# Minibinder design review: a bacterial DUF1285 domain-containing protein

The target is a bacterial DUF1285 domain-containing protein.

Target sequence: MTEEQQWSFPLSEGELLPCGIVIDREGDWYYQGSRMHRADIVSHLCQHLGRDESSGLYIIQMGKQRCYLEVEDTPLVITGVLHTAEREGDKPEQLLLAIKHLETRESLDPESLWIGEQNVLYCRVMEGGIPARFLRPAYYQLAEFIQEDKEQNRFYLSLGGKRFYIGINPG

Starting minibinder: MTEEELERRFESLLKGFRKYRRSGSKKHLQKALRFILPAYIELFAHMSEEQFERFKKKFEKLFEELQ

Predicted complex (target, then binder):
Amino acid sequence: MTEEQQWSFPLSEGELLPCGIVIDREGDWYYQGSRMHRADIVSHLCQHLGRDESSGLYIIQMGKQRCYLEVEDTPLVITGVLHTAEREGDKPEQLLLAIKHLETRESLDPESLWIGEQNVLYCRVMEGGIPARFLRPAYYQLAEFIQEDKEQNRFYLSLGGKRFYIGINPG
Amino acid sequence: MTEEELERRFESLLKGFRKYRRSGSKKHLQKALRFILPAYIELFAHMSEEQFERFKKKFEKLFEELQ
């Protein structure tokens, strides 16, 4: 049994290799064309999601090792929105995001919201570096906080007594 | 995949890494390191849930050593 695991040597230093993973518009992960059904594996990899600054590619990074993902729209998707308000505290009103494949919820950065084609809503998560598409159920939950400014013909998120106008370009 | 086959594949990955680490060549080490994460992902795709939990710890140690 040969110990050479068919490690091909790249011809150039610094070449970024594919992970073999595709993420579709619903946030489902495919490895070499087959749906990845193991939530424990997907969650483990998803926690290491990042973006390679020089190429703009989305990657899985563990330490210094990286491989790139193929992403149809956004590498993450928002599956739910939970409103939390501190009735007697000093803390600001928040909208917590349920992100597919991640167990930890993240507070929405209202300034990161934008409207893309076909009125799909997006935001940025993971310290503002990763775009996320709102899936339809999360969209309807978020829409309860969206109002129209008829004078400016713009929409805004109303949160904490403030208006956060929603742009049409990724932030 | 059987536990023995999984152990052999993981050990083969480590052997390859150690071979290039010993060479002292930055290019050889960098080449080997680029393949480690894709190989890790491939091995996970073939693991049971029990195997995944055990080997996840082994891989985490490996990536710590590569920093």
């Amino acid at each position: 049994m040969t110990e050479e695991q068919q490690w091909s040597f790249p011809l150039s230093e610094g070449e970024l290799l594919p992970c073999g993973i595709v993420i579709d518009r619903e946030g489902d992960w495919y490895y070499q064309g087959s749906r990845m059904h193991r939530a424990d594996i997907v969650s483990h990899l998803c926690q290491h999601l990042g973006r390679d600054e020089s190429s703009g590619l989305y990657i899985i990074q563990m330490g210094k090792q990286r491989c790139y993902l193929e992403v149809e729209d956004t590498p993450l998707v928002i599956t739910g929105v939970l409103h939390t308000a501190e009735r007697e505290g000093d803390k600001p009103e928040q909208l917590l995001l349920a992100i597919k494949h991640l167990e930890t919820r993240e507070s929405l950065d209202p300034e990161s919201l934008w409207i893309g084609e076909q009125n799909v809503l997006y935001c940025r998560v993971m310290e503002g570096g990763i775009p996320a598409r709102f899936l339809r159920p999360a969209y309807y939950q978020l829409a309860e906080f969206i109002q129209e400014d008829k004078e400016q013909n713009r929409f805004y998120l109303s949160l904490g007594g403030k208006r956060f106008y929603i742009g049409i370009n990724p932030g | 995949m059987t536990e023995e086959e999984l152990e052999r594949r993981f050990e083969s990955l480590l052997k390859g890494f150690r071979k290039y680490r010993r060479s002292g060549s930055k290019k050889h080490l960098q080449k080997a390191l680029r393949f480690i994460l894709p190989a890790y992902i491939e091995l996970f795709a073939h693991m049971s849930e029990e195997q995944f939990e055990r080997f996840k710890k082994k891989f985490e140690k490996l990536f710590e050593e590569l920093q």

All structures and binding effects described here are computed predictions, and only experiments could confirm them.

## Step 1: L66F

Leu66, in the binder's third helix, only grazes target Gln65. Replacing it with phenylalanine is predicted to improve binding, and this design becomes the current lead.

Phe66 has no steady target contact. Elsewhere, binder Pro38 gains contact with target Cys67, while binder Lys15 leaves target Glu3. Any benefit is probably indirect, perhaps through packing between the binder's helices.

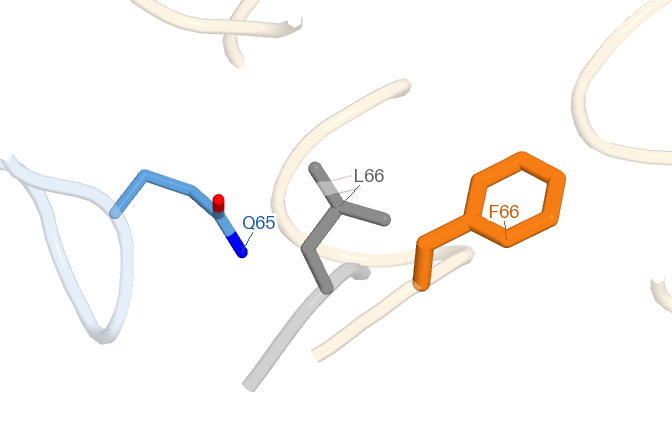
L66F beside target Gln65, with the old side chain in gray, the new one in orange and target residues in blue. Each close-up shows one of several predicted models, with close polar atoms joined by dashes; only those that persist from model to model count as bonds in the text.

## Step 2: R9L and L37W

Binder Arg9, in the first helix, has no steady target contact, whereas Leu37, in the second, nestles among target Ile60, Met62, Gln65, Arg66 and Cys67. The double mutant underperforms the current lead by a wide margin in silico.

The complex can no longer be modelled with confidence. Tryptophan may be too large for the space leucine fills, though R9L could also contribute.

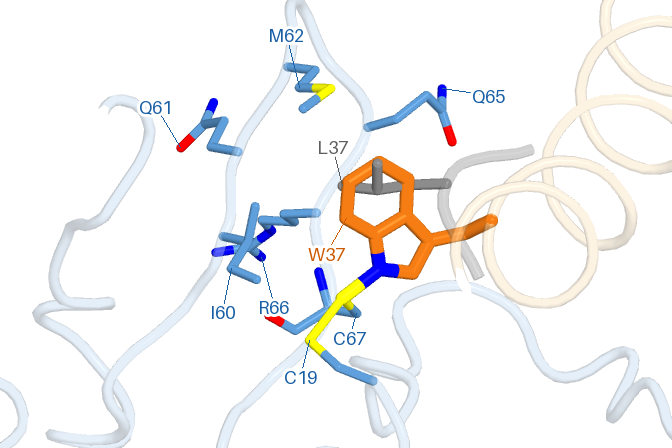
L37W with target Ile60, Met62, Gln65, Arg66 and Cys67 among the surrounding residues.

## Step 3: I41V

Binder Ile41, in the second helix, lies against target Cys19, Ile21, Tyr31 and Leu45. Shortening it to valine is predicted to impair binding.

Val41 still reaches Ile21 and Tyr31 but loses Cys19 and Leu45. Isoleucine's extra carbon appears to be needed to fill this hydrophobic patch.

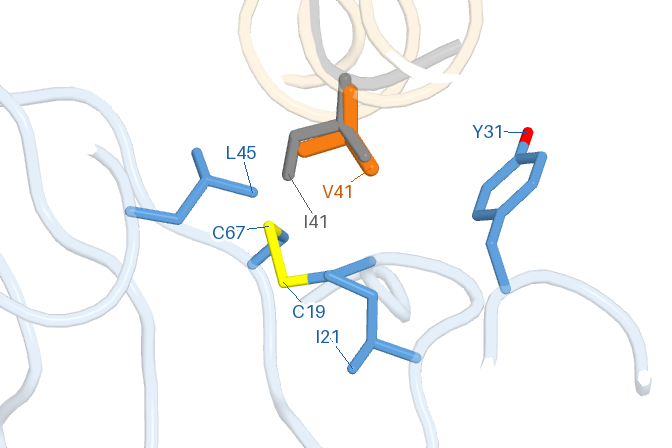
I41V amid target Cys19, Ile21, Tyr31, Leu45 and Cys67.

## Step 4: S48T and F63L

Ser48, in the loop between the binder's second and third helices, makes only slight contact with target Arg38 in the current lead. Binder Phe63, in the third helix, rests on target Met62 and Gln65. The pair of mutations outperforms the lead in silico, and both are carried forward.

Thr48 forms a backbone hydrogen bond to Arg38. Leu63 keeps only Met62, which binder Phe59 now also touches, and binder Pro38 loses contact with target Leu17. A steadier loop or a closer fit around Met62 could explain the gain, but the two mutations cannot be credited separately.

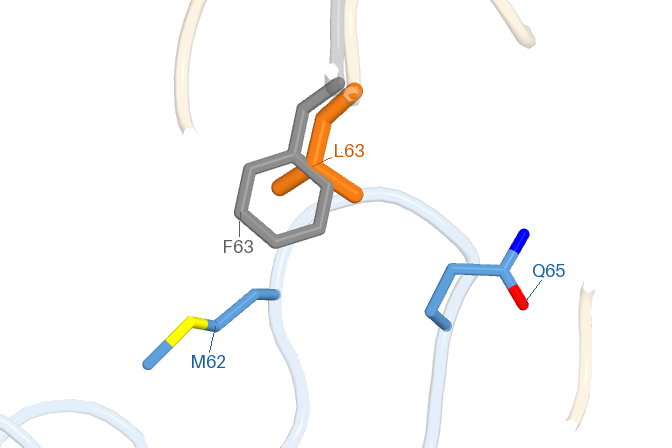
F63L next to target Met62 and Gln65.

## Step 5: I36W

Binder Ile36, in the second helix, leans on target Gln65. Tryptophan here is predicted to impair binding severely.

Trp36 still meets Gln65, and binder Pro38 regains target Leu17. However, binder Lys27 loses its salt bridge to target Glu13, and binder Lys31 leaves target Leu11 and Glu13. The bulky ring may disturb how the helix sits against that target loop.

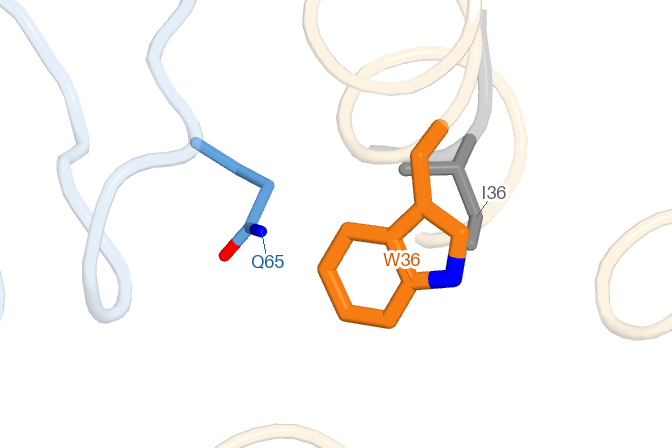
I36W alongside target Gln65.

## Step 6: I36T and F52M

This step changes binder Ile36, the neighbor of target Gln65, along with binder Phe52, which covers target Asp40, Ile41 and His44 from the third helix. In silico, the design underperforms the current lead heavily.

No reliable bound arrangement emerges. Threonine reduces hydrophobic surface and methionine trades a flat ring for a flexible chain, so either or both could be responsible.

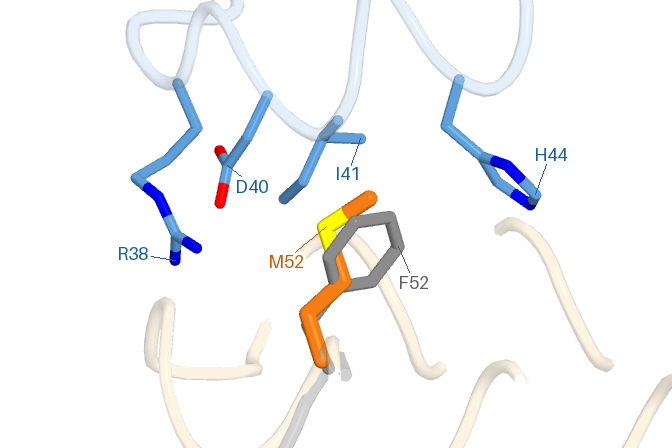
F52M near target Arg38, Asp40, Ile41 and His44.

## Step 7: K19E

Lys19, in the binder's first helix, has no lasting contact with the target. Reversing its charge is predicted to impair binding.

Glu19 makes no steady contact either, yet binder Lys27 and Lys31 lose their hold on the target's Leu11 and Glu13 loop. Added negative charge may be unwelcome near the target's acidic N-terminal stretch, although no direct contact establishes this.

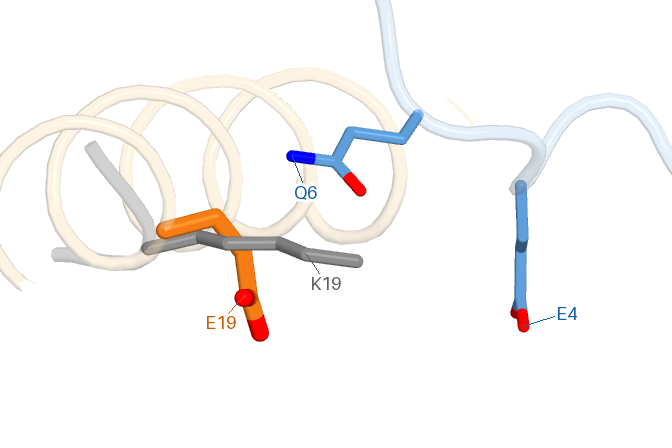
K19E with target Glu4 and Gln6.

## Step 8: P38M

Binder Pro38 sits within the second helix, against target Cys67. With methionine in its place, the design underperforms sharply in silico.

Met38 contacts target Phe9 and Leu17 instead of Cys67. The salt bridge from binder Lys27 to target Glu13 disappears, as do the contacts of binder Lys31 with target Leu11 and binder Arg34 with target Gly14. Proline often bends a helix, and that shape or its compact ring may suit this surface.

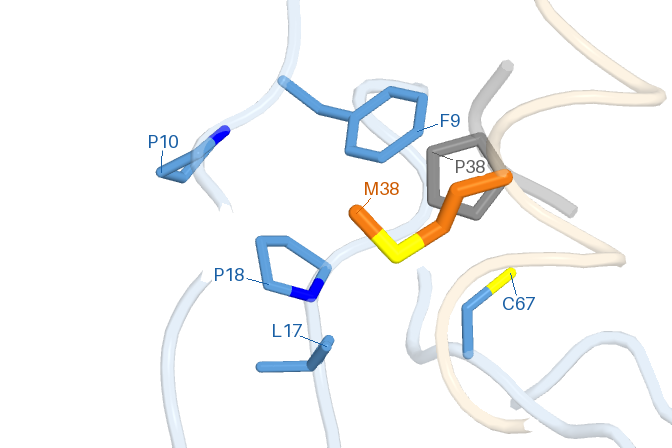
P38M among target Phe9, Pro10, Leu17, Pro18 and Cys67.

## Step 9: F44L

Binder Phe44, late in the second helix, touches Ile41, His44 and Leu45 on a target helix. The leucine variant outperforms the current lead in silico and replaces it.

Leu44 keeps target Ile41 and Leu45, while binder Tyr40 now settles against target His44. Binder Lys31 loses target Glu13. The smaller side chain plausibly preserves the hydrophobic contact while leaving Tyr40 more room.

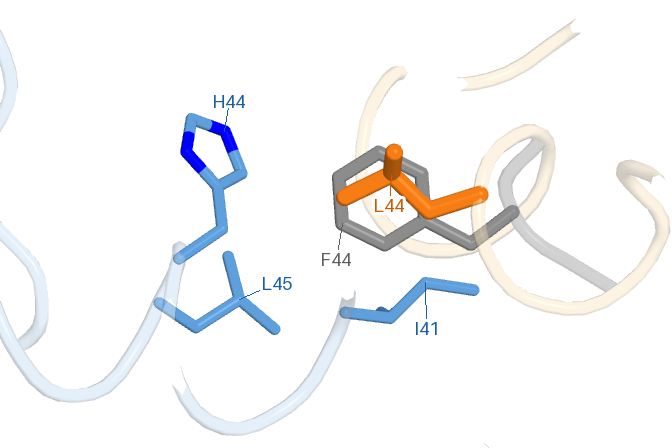
F44L facing target Ile41, His44 and Leu45.

## Step 10: L33R

Binder Leu33, in the second helix, just brushes target Gln65. Predicted binding is impaired when it becomes arginine.

Arg33 lies close to target Lys64, and binder Lys31 loses target Leu11. Backbone hydrogen bonds appear from binder Gly16, Phe66 and Gln67 to target Glu3, Gln65 and Lys64, respectively, but do not compensate. Repulsion between positive charges is one likely cost.

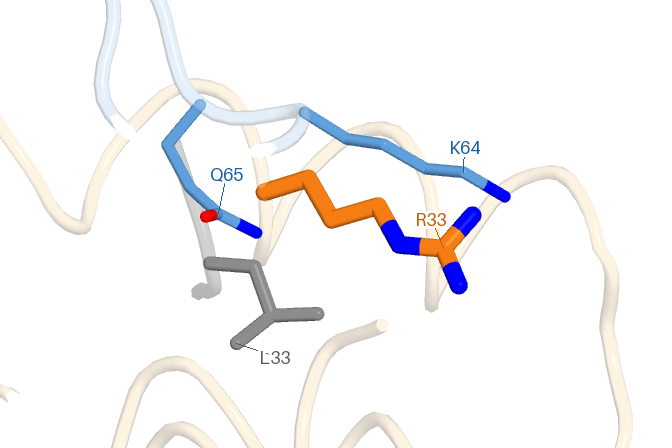
L33R beside target Lys64 and Gln65.

## Step 11: Q30L and K56A

Binder Gln30, in the second helix, has no steady target partner, while binder Lys56, in the third, lies along target His44. Together the mutations are predicted to impair binding greatly.

The binder shifts position. Leu30 reaches target Trp7, and Ala56 hardly meets His44. Binder Glu42 and Leu44 pick up target Tyr31 and His44, respectively, but binder Lys31 loses target Leu11. The new hydrophobic contact may favor a poorer placement, or the lysine may be missed.

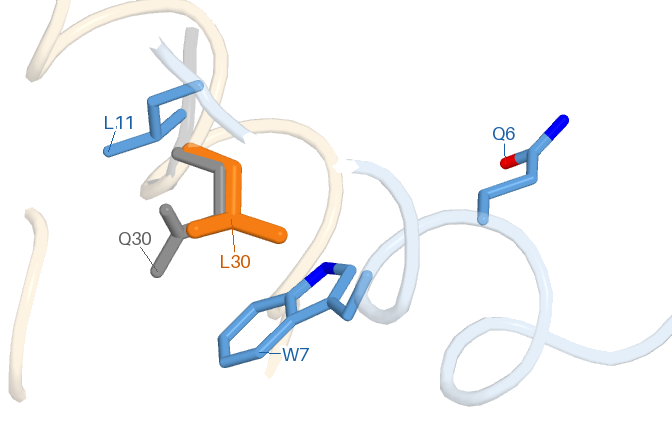
Q30L with target Gln6, Trp7 and Leu11, the old binder superimposed on the new pose.

## Step 12: T48V

Binder Thr48 makes the loop's backbone hydrogen bond to target Arg38 that accompanied step 4. Valine, similar in shape but lacking the hydroxyl, underperforms in silico.

Val48 scarcely contacts Arg38. Binder Glu49 takes up a backbone bond to that residue and moves away from target Asp40, while binder Glu42 and His46 gain target Tyr31. These gains do not rescue the design, suggesting that the loop prefers a polar side chain here.

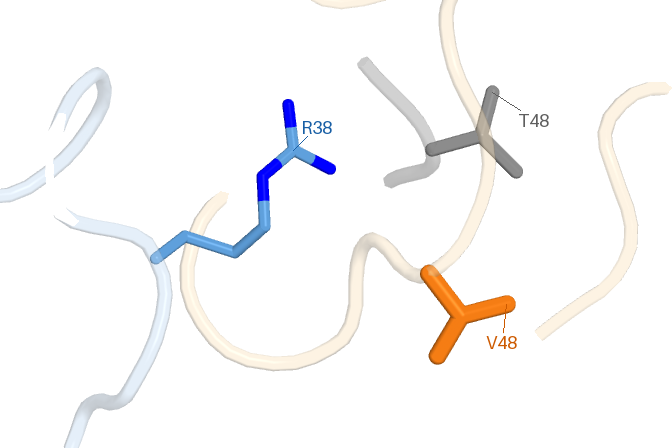
T48V next to target Arg38.

## Step 13: L33F

Binder Leu33, with its marginal contact to target Gln65, now becomes phenylalanine. The mutation is predicted to impair binding.

Phe33 lies against target Lys64 and Gln65, and the binder moves. Binder Glu42 gains target Tyr31, but binder Lys31 again loses target Leu11. Because phenylalanine is uncharged, size may be a problem it shares with arginine.

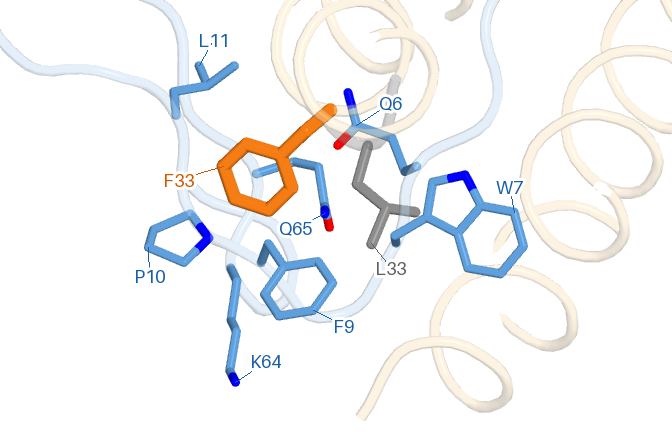
L33F with target residues including Trp7, Leu11, Lys64 and Gln65.

## Step 14: I41V and K56A

Binder Ile41 spans target Cys19, Ile21, Tyr31 and Leu45, and binder Lys56 flanks target His44. Shortening both gives a design that underperforms the current lead in silico.

Val41 again loses Cys19 and Leu45, and Ala56 keeps little contact with His44. Since I41V was unfavorable alone, the cost of K56A remains unresolved.

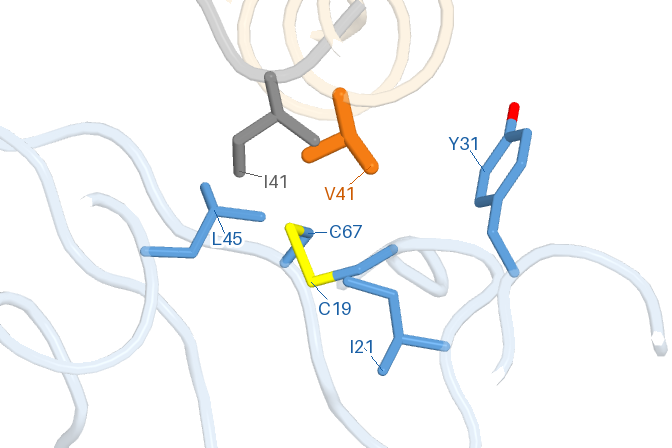
I41V surrounded by target Cys19, Ile21, Tyr31, Leu45 and Cys67.

## Step 15: T48N

Binder Thr48, backbone-bonded to target Arg38, changes to asparagine. Predicted binding is essentially unchanged, and the current lead keeps threonine.

Asn48 only skims Arg38, while binder Tyr20 gains a hydrogen bond to the backbone of target Phe9. Asparagine and valine both lose the Arg38 bond, yet only valine underperforms. Polarity may therefore matter more than that particular bond.

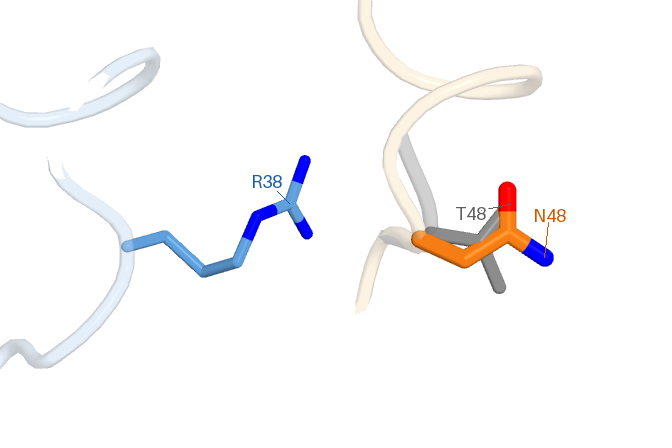
T48N near target Arg38, the old binder superimposed on the new pose.

## Step 16: L33Y

Tyrosine replaces binder Leu33 at the fringe of target Gln65. This variant underperforms in silico.

Tyr33 makes fuller contact with Gln65, but binder Lys31 loses target Leu11, as it does with arginine and phenylalanine at position 33. All three larger side chains may nudge this part of the helix out of place.

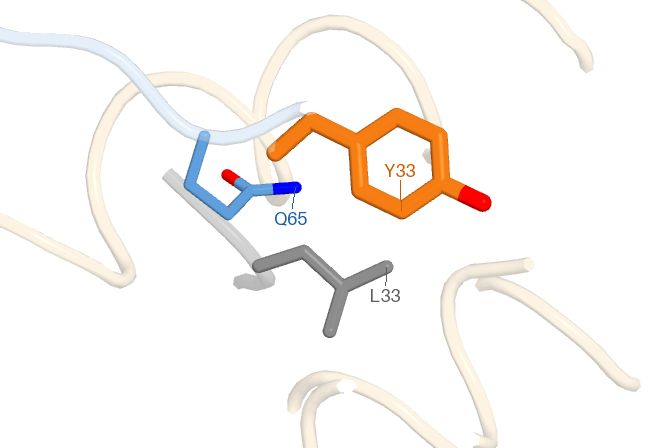
L33Y beside target Gln65.

## Step 17: E42F

Binder Glu42, in the second helix, has only a glancing contact with target Tyr31. Phenylalanine performs about the same in silico and is not carried forward.

Phe42 engages Tyr31 no more closely. The position seems too peripheral for a ring to add useful packing.

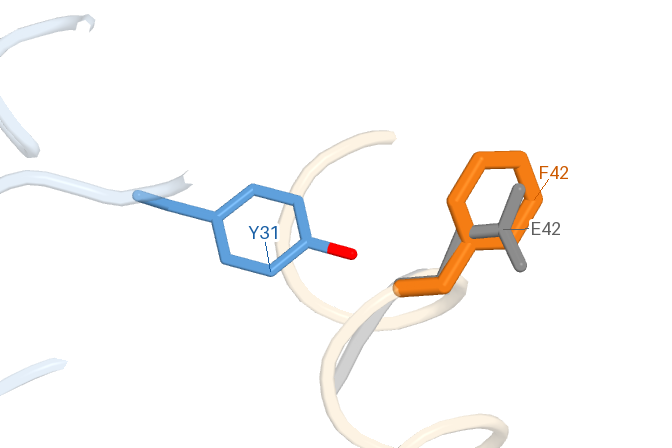
E42F near target Tyr31.

## Final design

The best design is the lead from step 9, carrying F44L, S48T, F63L and L66F. Its interface is modelled with confidence, and it far outperforms the starting design in silico.

Final sequence: MTEEELERRFESLLKGFRKYRRSGSKKHLQKALRFILPAYIELLAHMTEEQFERFKKKFEKLLEEFQ

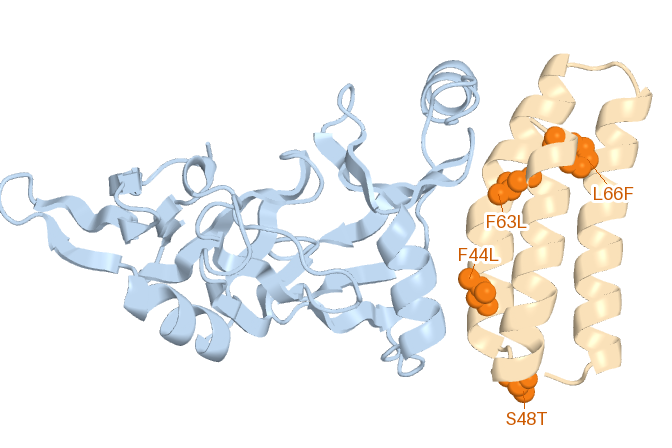
The final complex, with the target in pale blue, the binder in pale orange and side chains that differ from the start as orange spheres.

## What the target wants from a binder

The predictions favor a second helix with closely fitted hydrophobic side chains. Binder Leu37 sits against target Met62 and residues 65 to 67, with Pro38 on target Cys67 and Ile36 on target Gln65. Binder Ile41 fills the patch of target Cys19, Ile21, Tyr31 and Leu45, where valine falls short. Leucine is preferred to phenylalanine at binder position 44, with neighboring Tyr40 hydrogen-bonding to target His44.

The binder's loop meets target Arg38 through its backbone and appears to favor polar threonine or asparagine at position 48. In the third helix, Phe52 and Lys56 cover the area around target His44, while Phe59 and Leu63 contact target Met62, although none is tested alone. Phe66 is favored despite lacking a steady target contact.

The predictions argue against tryptophan at binder position 36, methionine at 38, glutamate at 19, and arginine or aromatic rings at 33. Tryptophan at 37 is also suspect, though it appears only in a double mutant. Many unfavorable designs gain a local contact while losing the one between binder Lys31 and target Leu11, so preserving the fit of the whole helix appears more valuable than adding bulk at its edges.